Researcher: The target is a DUF1653 domain-containing protein: MSQGVAPLPLLLYNKWEVHGVDLRKYISPGDKYVHYNNNMQYVVLGISKNATNGFEDDEDDVAYMDVLTGQLYHRKISEFLSDAEKEMQKVKRFIPSGYANVHFLGKKGEVVVEQLFIRG

The starting minibinder is: QEAKYRIVMALADSPDPEENVDELALFVLSLATGDVESLTSPKSKEALKEFAKFSPEEQEKVIDQLWQMVRNARRELRNQ

Predicted complex (target, then binder):
């Protein structure tokens, strides 16, 4: 933890570091989200680490997939979980919308995402 | 300790249990990031009032416990 407890004025730190919380624990395969602006659904596949030489110390990413198209994306965990602004109001960038089973077979097989739900 | 139950009950205002779990997830993620400005609904404000009853030290543990409740609830719903 980079910063333990700070006085209130020092809470002008970067929000992602203010509480010393390891955000990786909130990223789980199968969690589903709706993006705040485009309203598309995404399923989390897991956490991916940066393995590019020279960038291994970068923050881990959320690996996620557009449930309609199968397109894969990644985004820093802190950004994935951050607020965005829409019509001058703070909203979550990704809004929880259910859970799907994500299966990885131990051989060449299929990844199955069993249930995709949209919540309003 | 009963304040955790009151947080869950304040957010559980839908007959659809999956919606109630999603609202709890949103609440917990907002607390974990410190980005609580998006929690504007009356039920979210009531849940924040209950959360505020914990000391700052207890609040971190409560966030973890509430998240575990989300994980457990999703597992139970999946098995139904």
């Amino acid at each position: 933890m980079s910063q333990g407890v700070a006085p209130l004025p020092l809470l002008l730190y970067n929000k992602w570091e203010v509480h010393g919380v390891d955000l990786r624990k909130y990223i789980s395969p199968g969690d589903k989200y709706v993006h705040y602006n485009n309203n598309m659904q995404y399923v989390v596949l897991g956490i991916s680490k940066n393995a590019t030489n020279g960038f291994e110390d970068d923050e881990d990413d959320v690996a996620y997939m557009d449930v309609l198209t199968g397109q894969l994306y990644h985004r820093k965990i802190s950004e994935f979980l951050s607020d965005a602004e829409k019509e001058m109001q703070k909203v979550k960038r990704f809004i929880p919308s259910g859970y799907a089973n994500v299966h990885f077979l131990g051989k060449k097989g299929e990844v199955v995402v069993e249930q995709l739900f949209i919540r309003g | 300790q009963e304040a955790k139950y009151r947080i869950v009950m304040a957010l559980a205002d839908s007959p659809d249990p999956e919606e109630n779990v999603d609202e709890l997830a949103l609440f917990v993620l907002s607390l974990a990031t410190g980005d609580v400005e998006s929690l504007t609904s009356p039920k979210s404000k009531e849940a924040l009032k209950e959360f505020a009853k914990f000391s700052p030290e207890e609040q971190e543990k409560v966030i973890d416990q509430l998240w575990q409740m989300v994980r457990n609830a999703r597992r139970e719903l999946r098995n139904q």

Modeller: All structures and binding outcomes here are computed predictions, not measurements.

Researcher: Characterise the binding outcome of the binder replacements Glu37Trp and Glu60Leu.

Modeller: Greatly impaired binding is predicted. Binder Glu37 lies against target Lys90, while binder Glu60 only grazes the target. Exchanging an acid beside lysine for a bulky ring may be costly, but no reliable pose emerges to show it.

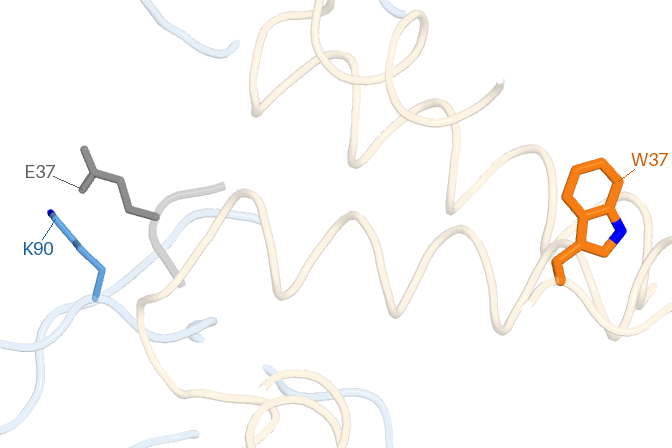
Glu37Trp overlaid on the parent pose near target Lys90, with the old side chain gray, the new orange and target residues blue. Each close-up shows one of several predicted models, with close polar atoms joined by dashes; the discussion ignores those that don't recur across predictions.

Researcher: How do Glu18Gln and Gln65Glu affect the bound state?

Modeller: It is essentially unaltered in the model. Binder residue 18 touches target Gly98 as either acid or amide, and binder residue 65 makes no lasting contact.

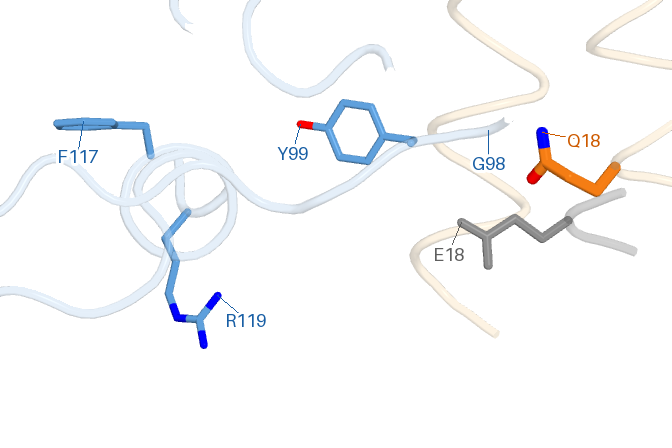
Glu18Gln near target Gly98 and Tyr99.

Researcher: Does the binder attach better after Asp35Leu and Glu60His?

Modeller: No, it is predicted to attach far less well, with no dependable placement. Leucine removes a like charge beside target Asp83, but may suit that polar spot poorly. The histidine could also contribute.

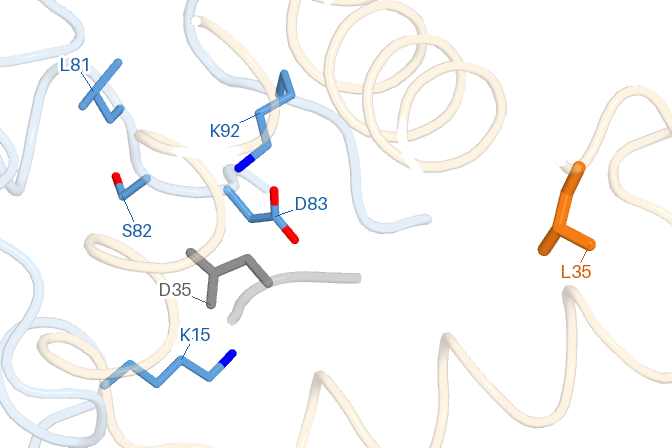
Asp35Leu overlaid on the parent pose near target Asp83.

Researcher: Which direction does binding move with Glu19Arg and Arg78Trp?

Modeller: Predicted binding stays flat. Binder residue 78 trades its hydrogen bond to target Tyr99 for broader packing that reaches target Gln115 and Arg119, perhaps an even exchange. Binder residue 19 remains outside the interface.

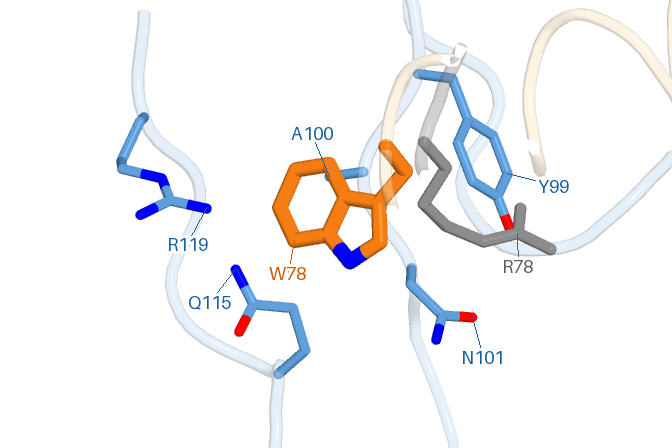
Arg78Trp near target Tyr99, Gln115 and Arg119.

Researcher: What is the outcome of Asp22Met with Arg71Thr?

Modeller: Severely impaired predicted binding, and an uncertain pose. Binder Asp22 hydrogen-bonds to the backbone of target Gly98, and binder Arg71 forms a salt bridge with target Asp31. Neither new side chain can readily do the same job.

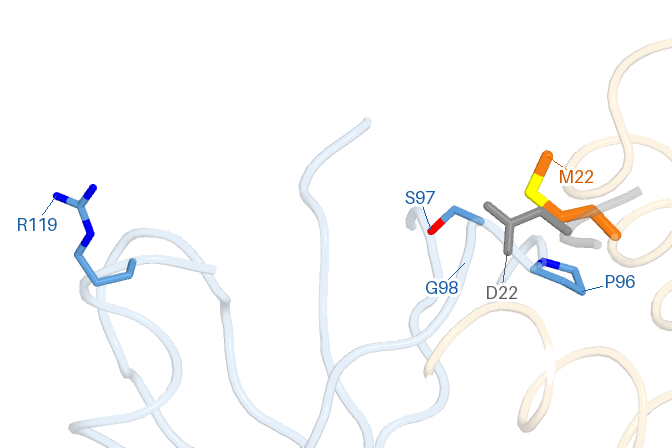
Asp22Met near target Pro96, Ser97 and Gly98.

Researcher: What do Asp22Glu and Ser38Thr do to the bound state?

Modeller: The modelled complex is destabilised. The longer acid keeps the bond to target Gly98, while binder residue 38 moves from target Val91 to Lys90. These small changes do not clearly explain the loss.

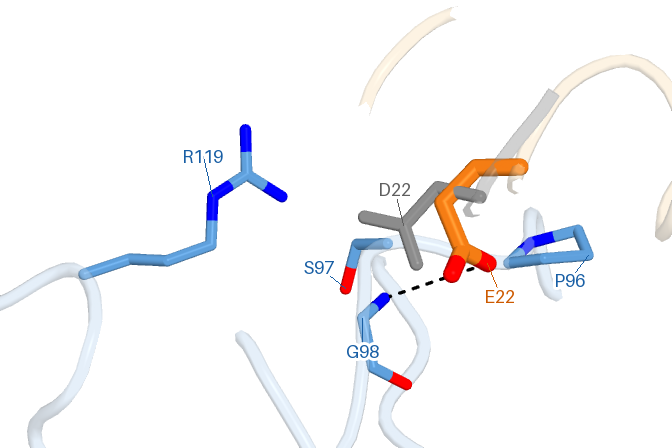
Asp22Glu near target Pro96, Ser97 and Gly98.

Researcher: Is attachment better with Leu26Asp and Trp67Phe?

Modeller: No, it is expected to be much weaker, and the binder has no settled position. Aspartate puts charge where leucine covers target Lys92 and Pro96. Phenylalanine lacks the ring NH that lets tryptophan bond to the backbone of target Lys25. Either could matter.

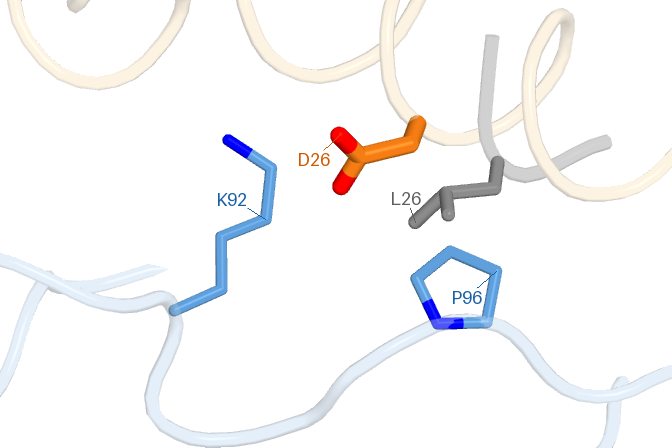
Leu26Asp near target Lys92 and Pro96.

Researcher: Which way does binding go with Glu60Leu and Arg78Ala?

Modeller: Upward in the prediction, making this design the parent sequence. Binder Leu60 grazes target Val21, binder Ala78 touches target Tyr99 without the former hydrogen bond, and binder Val28 gains contact with target Tyr26. Neither replacement earns sole credit, though tolerance of leucine here points to Glu37Trp as the earlier problem.

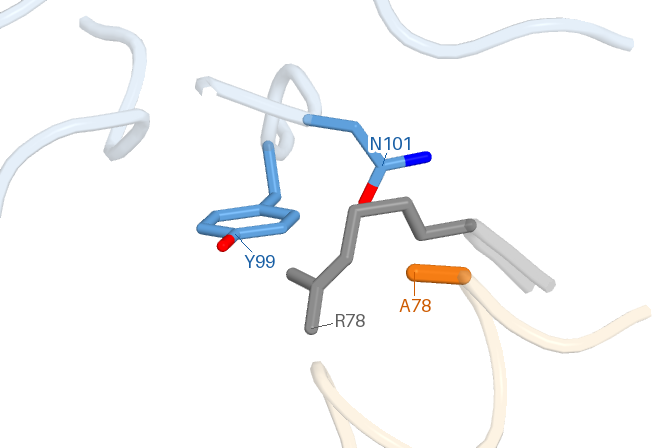
Arg78Ala near target Tyr99 and Asn101.

Researcher: Characterise binding with Ala25Val, Gly34Glu and Arg74Leu.

Modeller: Sharply impaired, by prediction, with no trustworthy pose. Leucine cannot keep binder Arg74's salt bridge to target Asp31, and valine may crowd target Pro96. Binder Gly34 has no steady contact to lose.

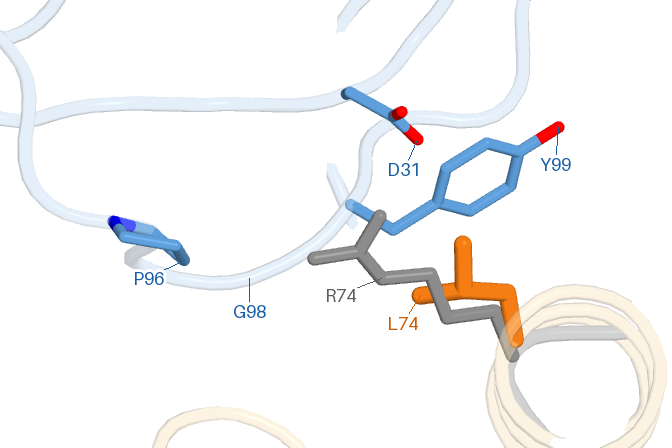
Arg74Leu overlaid on the parent pose near target Asp31 and Tyr99.

Researcher: How does the bound state respond to Val28Lys and Leu31Val?

Modeller: It is strongly destabilised in the model, leaving the pose unresolved. Lysine brings charge where binder Val28 meets target Tyr26. Binder Leu31 has no stable contact, but valine, a poorer helix former, might disturb its helix.

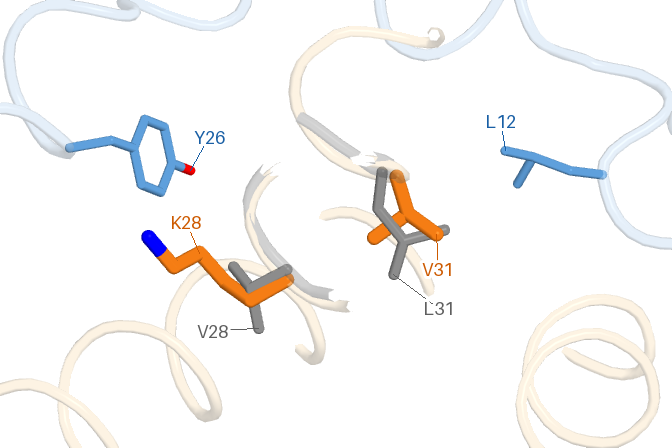
Val28Lys and Leu31Val overlaid on the parent pose near target Leu12 and Tyr26.

Researcher: Do Gly34Lys and Ala52Leu make the binder attach better?

Modeller: No, predicted attachment is about as before. The lysine reaches from its loop to target Val18 without evident benefit, and binder residue 52 stays off the interface.

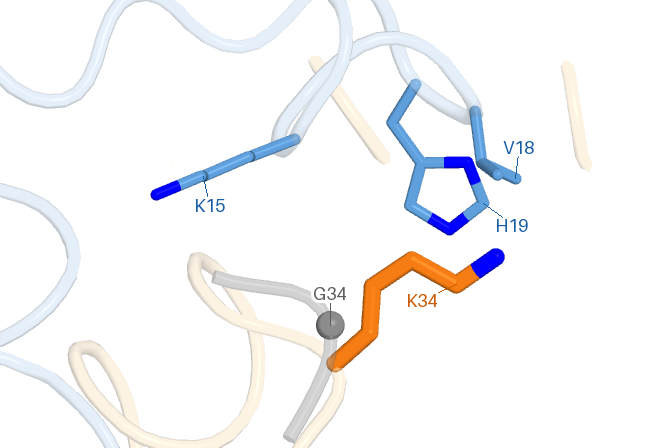
Gly34Lys near target Val18.

Researcher: Where does binding move with Asp35Ser and Ser38Thr?

Modeller: Upward, as computed, and this design becomes the parent sequence. Serine replaces a like-charge encounter with target Asp83 by a hydrogen bond. Threonine touches both target Lys90 and Val91, and the pose shifts. Relief of repulsion is a plausible cause, though neither replacement is tested alone.

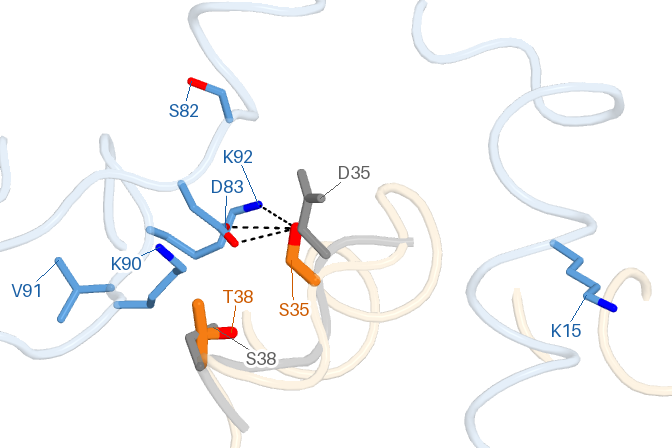
Asp35Ser and Ser38Thr near target Asp83, Lys90 and Val91.

Researcher: What outcome follows Ala32Ile and Arg74Tyr?

Modeller: Impaired binding is predicted. Isoleucine adds contacts with target Val21 and Leu23, but binder Leu29 loses target Tyr26. The new tyrosine stays against target Tyr99 while giving up the salt bridge to target Asp31. These losses may outweigh the added packing.

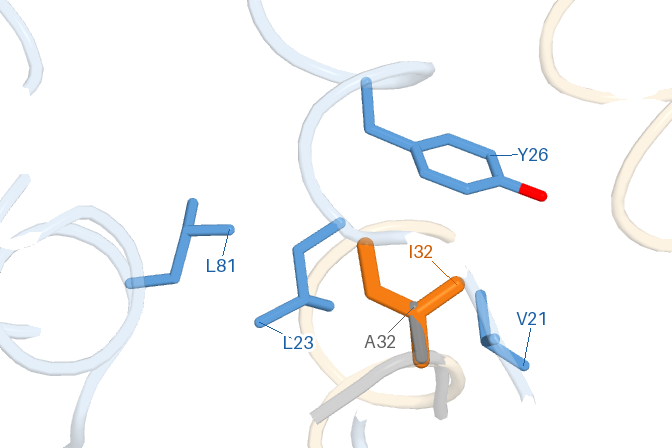
Ala32Ile near target Val21, Leu23 and Tyr26.

Researcher: What is the impact of Ser35Ala, Phe51Ile and Leu60Glu on the bound state?

Modeller: The predicted complex is greatly destabilised. Alanine cannot hydrogen-bond to target Asp83, while the other two positions only brush the target before and after. Binder Thr33 also loses target Leu81, and binder Asp64 its bond to target Tyr26, so the damage may be distributed.

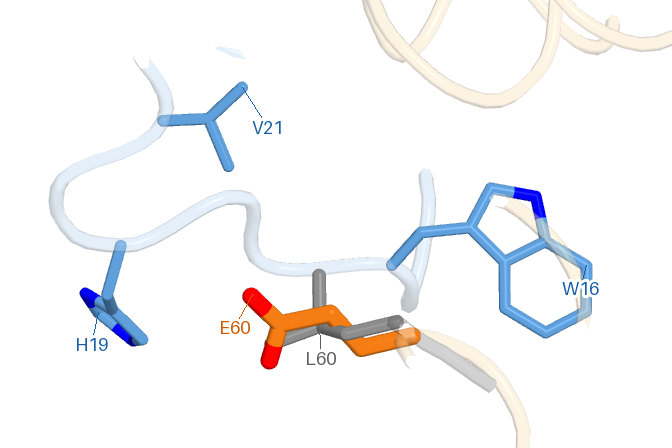
Leu60Glu near target Trp16 and Val21.

Researcher: Does the binder hold on better after Leu26Tyr, Val36Ile and Arg71Lys?

Modeller: Yes, it is predicted to attach better, and all three enter the parent sequence. Binder Tyr26 keeps leucine's contacts, adds target Ile95 and hydrogen-bonds to the backbone of target Lys92. Binder Ile36 newly meets target Trp16. Both gains could help, whereas binder residue 71 still just skims target Ser28.

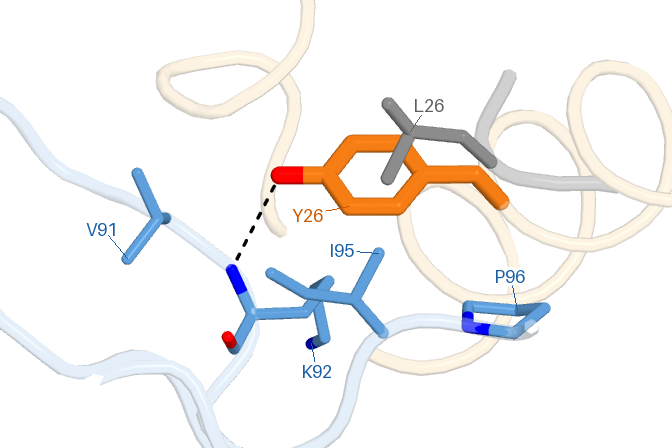
Leu26Tyr near target Lys92, Ile95 and Pro96.

Researcher: Which direction does binding take with Ala52Glu and Phe54Glu?

Modeller: Computed binding stays about level. Neither glutamate makes a steady contact. The pose shifts and binder Phe51 and Gln59 leave target Trp16, suggesting those contacts are dispensable.

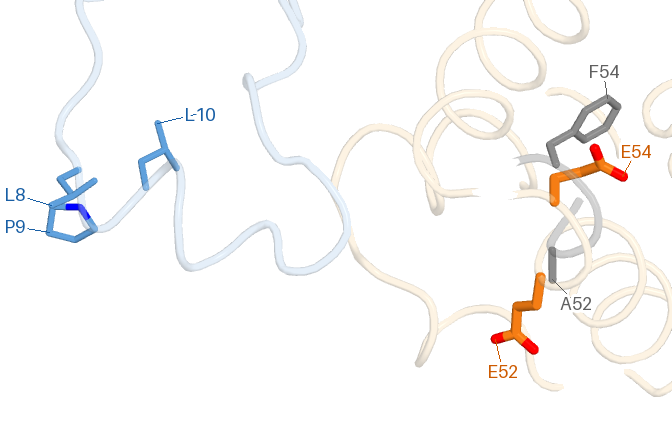
Ala52Glu and Phe54Glu near target Leu8, Pro9 and Leu10.

Researcher: Characterise the outcome of Leu29Ala and Ile36Leu.

Modeller: Impaired binding in the model. Binder Leu29 rests against target Tyr26, Tyr33 and Pro96, whereas alanine merely grazes target Lys92, probably leaving a hydrophobic gap. Binder residue 36 also switches from target Trp16 to Tyr13.

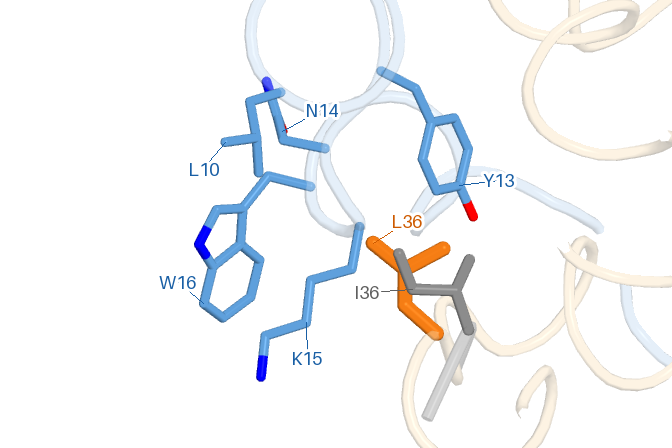
Ile36Leu near target Tyr13 and Trp16.

Researcher: How does the bound state fare with Lys4Phe and Tyr26Asp?

Modeller: It is predicted to be destabilised. The aspartate forms a salt bridge with target Lys92 but loses target Ile95. The pose shifts, and hydrogen bonding to that lysine passes from binder Thr33 to Ser30 and Thr38. Binder residue 4 stays uninvolved, so charge pairing seems a poor substitute for the ring.

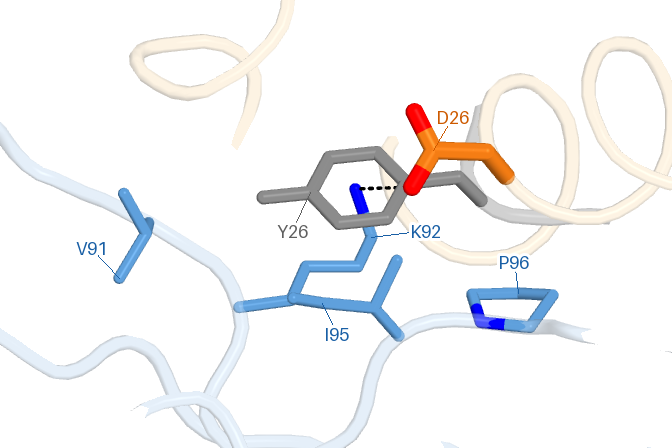
Tyr26Asp near target Lys92, Ile95 and Pro96.

Researcher: Is attachment improved by Ala25Tyr, Ile63Leu and Trp67Val?

Modeller: No, modelled attachment is weaker. The tyrosine gains hydrogen bonds to target Asp31, Tyr33 and the Tyr26 backbone. However, valine loses the bond to the target Lys25 backbone, binder residue 63 leaves target Trp16, and binder Leu29 leaves target Tyr26 and Tyr33. The new bonds apparently fail to compensate.

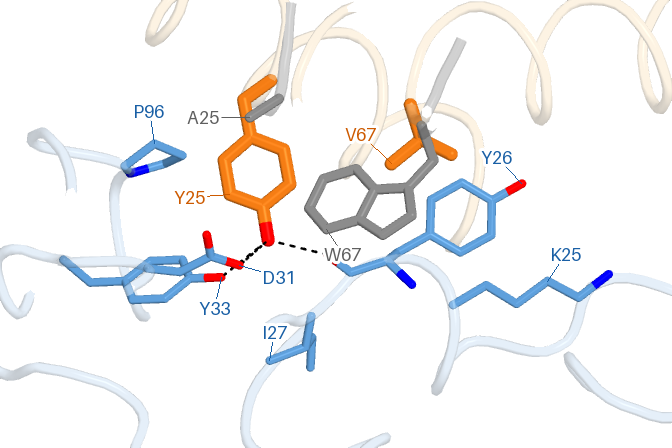
Ala25Tyr and Trp67Val near target Lys25, Tyr26, Asp31 and Tyr33.

Researcher: Which design is best overall?

Modeller: The one carrying Leu26Tyr, Asp35Ser, Val36Ile, Ser38Thr, Glu60Leu, Arg71Lys and Arg78Ala. It is predicted to bind far better than the start, with a confidently modelled interface.

Its sequence is: QEAKYRIVMALADSPDPEENVDELAYFVLSLATGSIETLTSPKSKEALKEFAKFSPEEQLKVIDQLWQMVKNARRELANQ

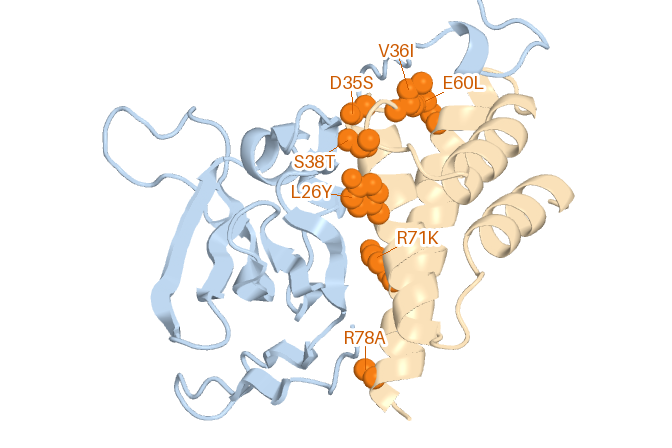
The final complex, with the target pale blue, the binder pale orange and side chains that differ from the start as orange spheres.

Researcher: What does this target want from a binder?

Modeller: The predictions favor a closely packed second helix supported by polar contacts, although grouped replacements make each preference an inference. On that binder helix, they favor aspartate at 22 for the target Gly98 backbone, tyrosine at 26 against target Lys92, Ile95 and Pro96, and leucine at 29 against target Tyr26 and Tyr33. Small residues at binder positions 25 and 32 appear to leave room for that leucine.

In the binder loop, they favor serine at 35 for target Asp83, isoleucine at 36 for target Trp16, and glutamate at 37 and threonine at 38 around target Lys90. On the binder's last helix, they favor tryptophan at 67 for target Lys25 and Tyr26, and arginine at 74 for target Asp31.

They disfavor charge at binder positions 26 and 28, an acid facing target Asp83, and added bulk that gains contacts while displacing existing packing.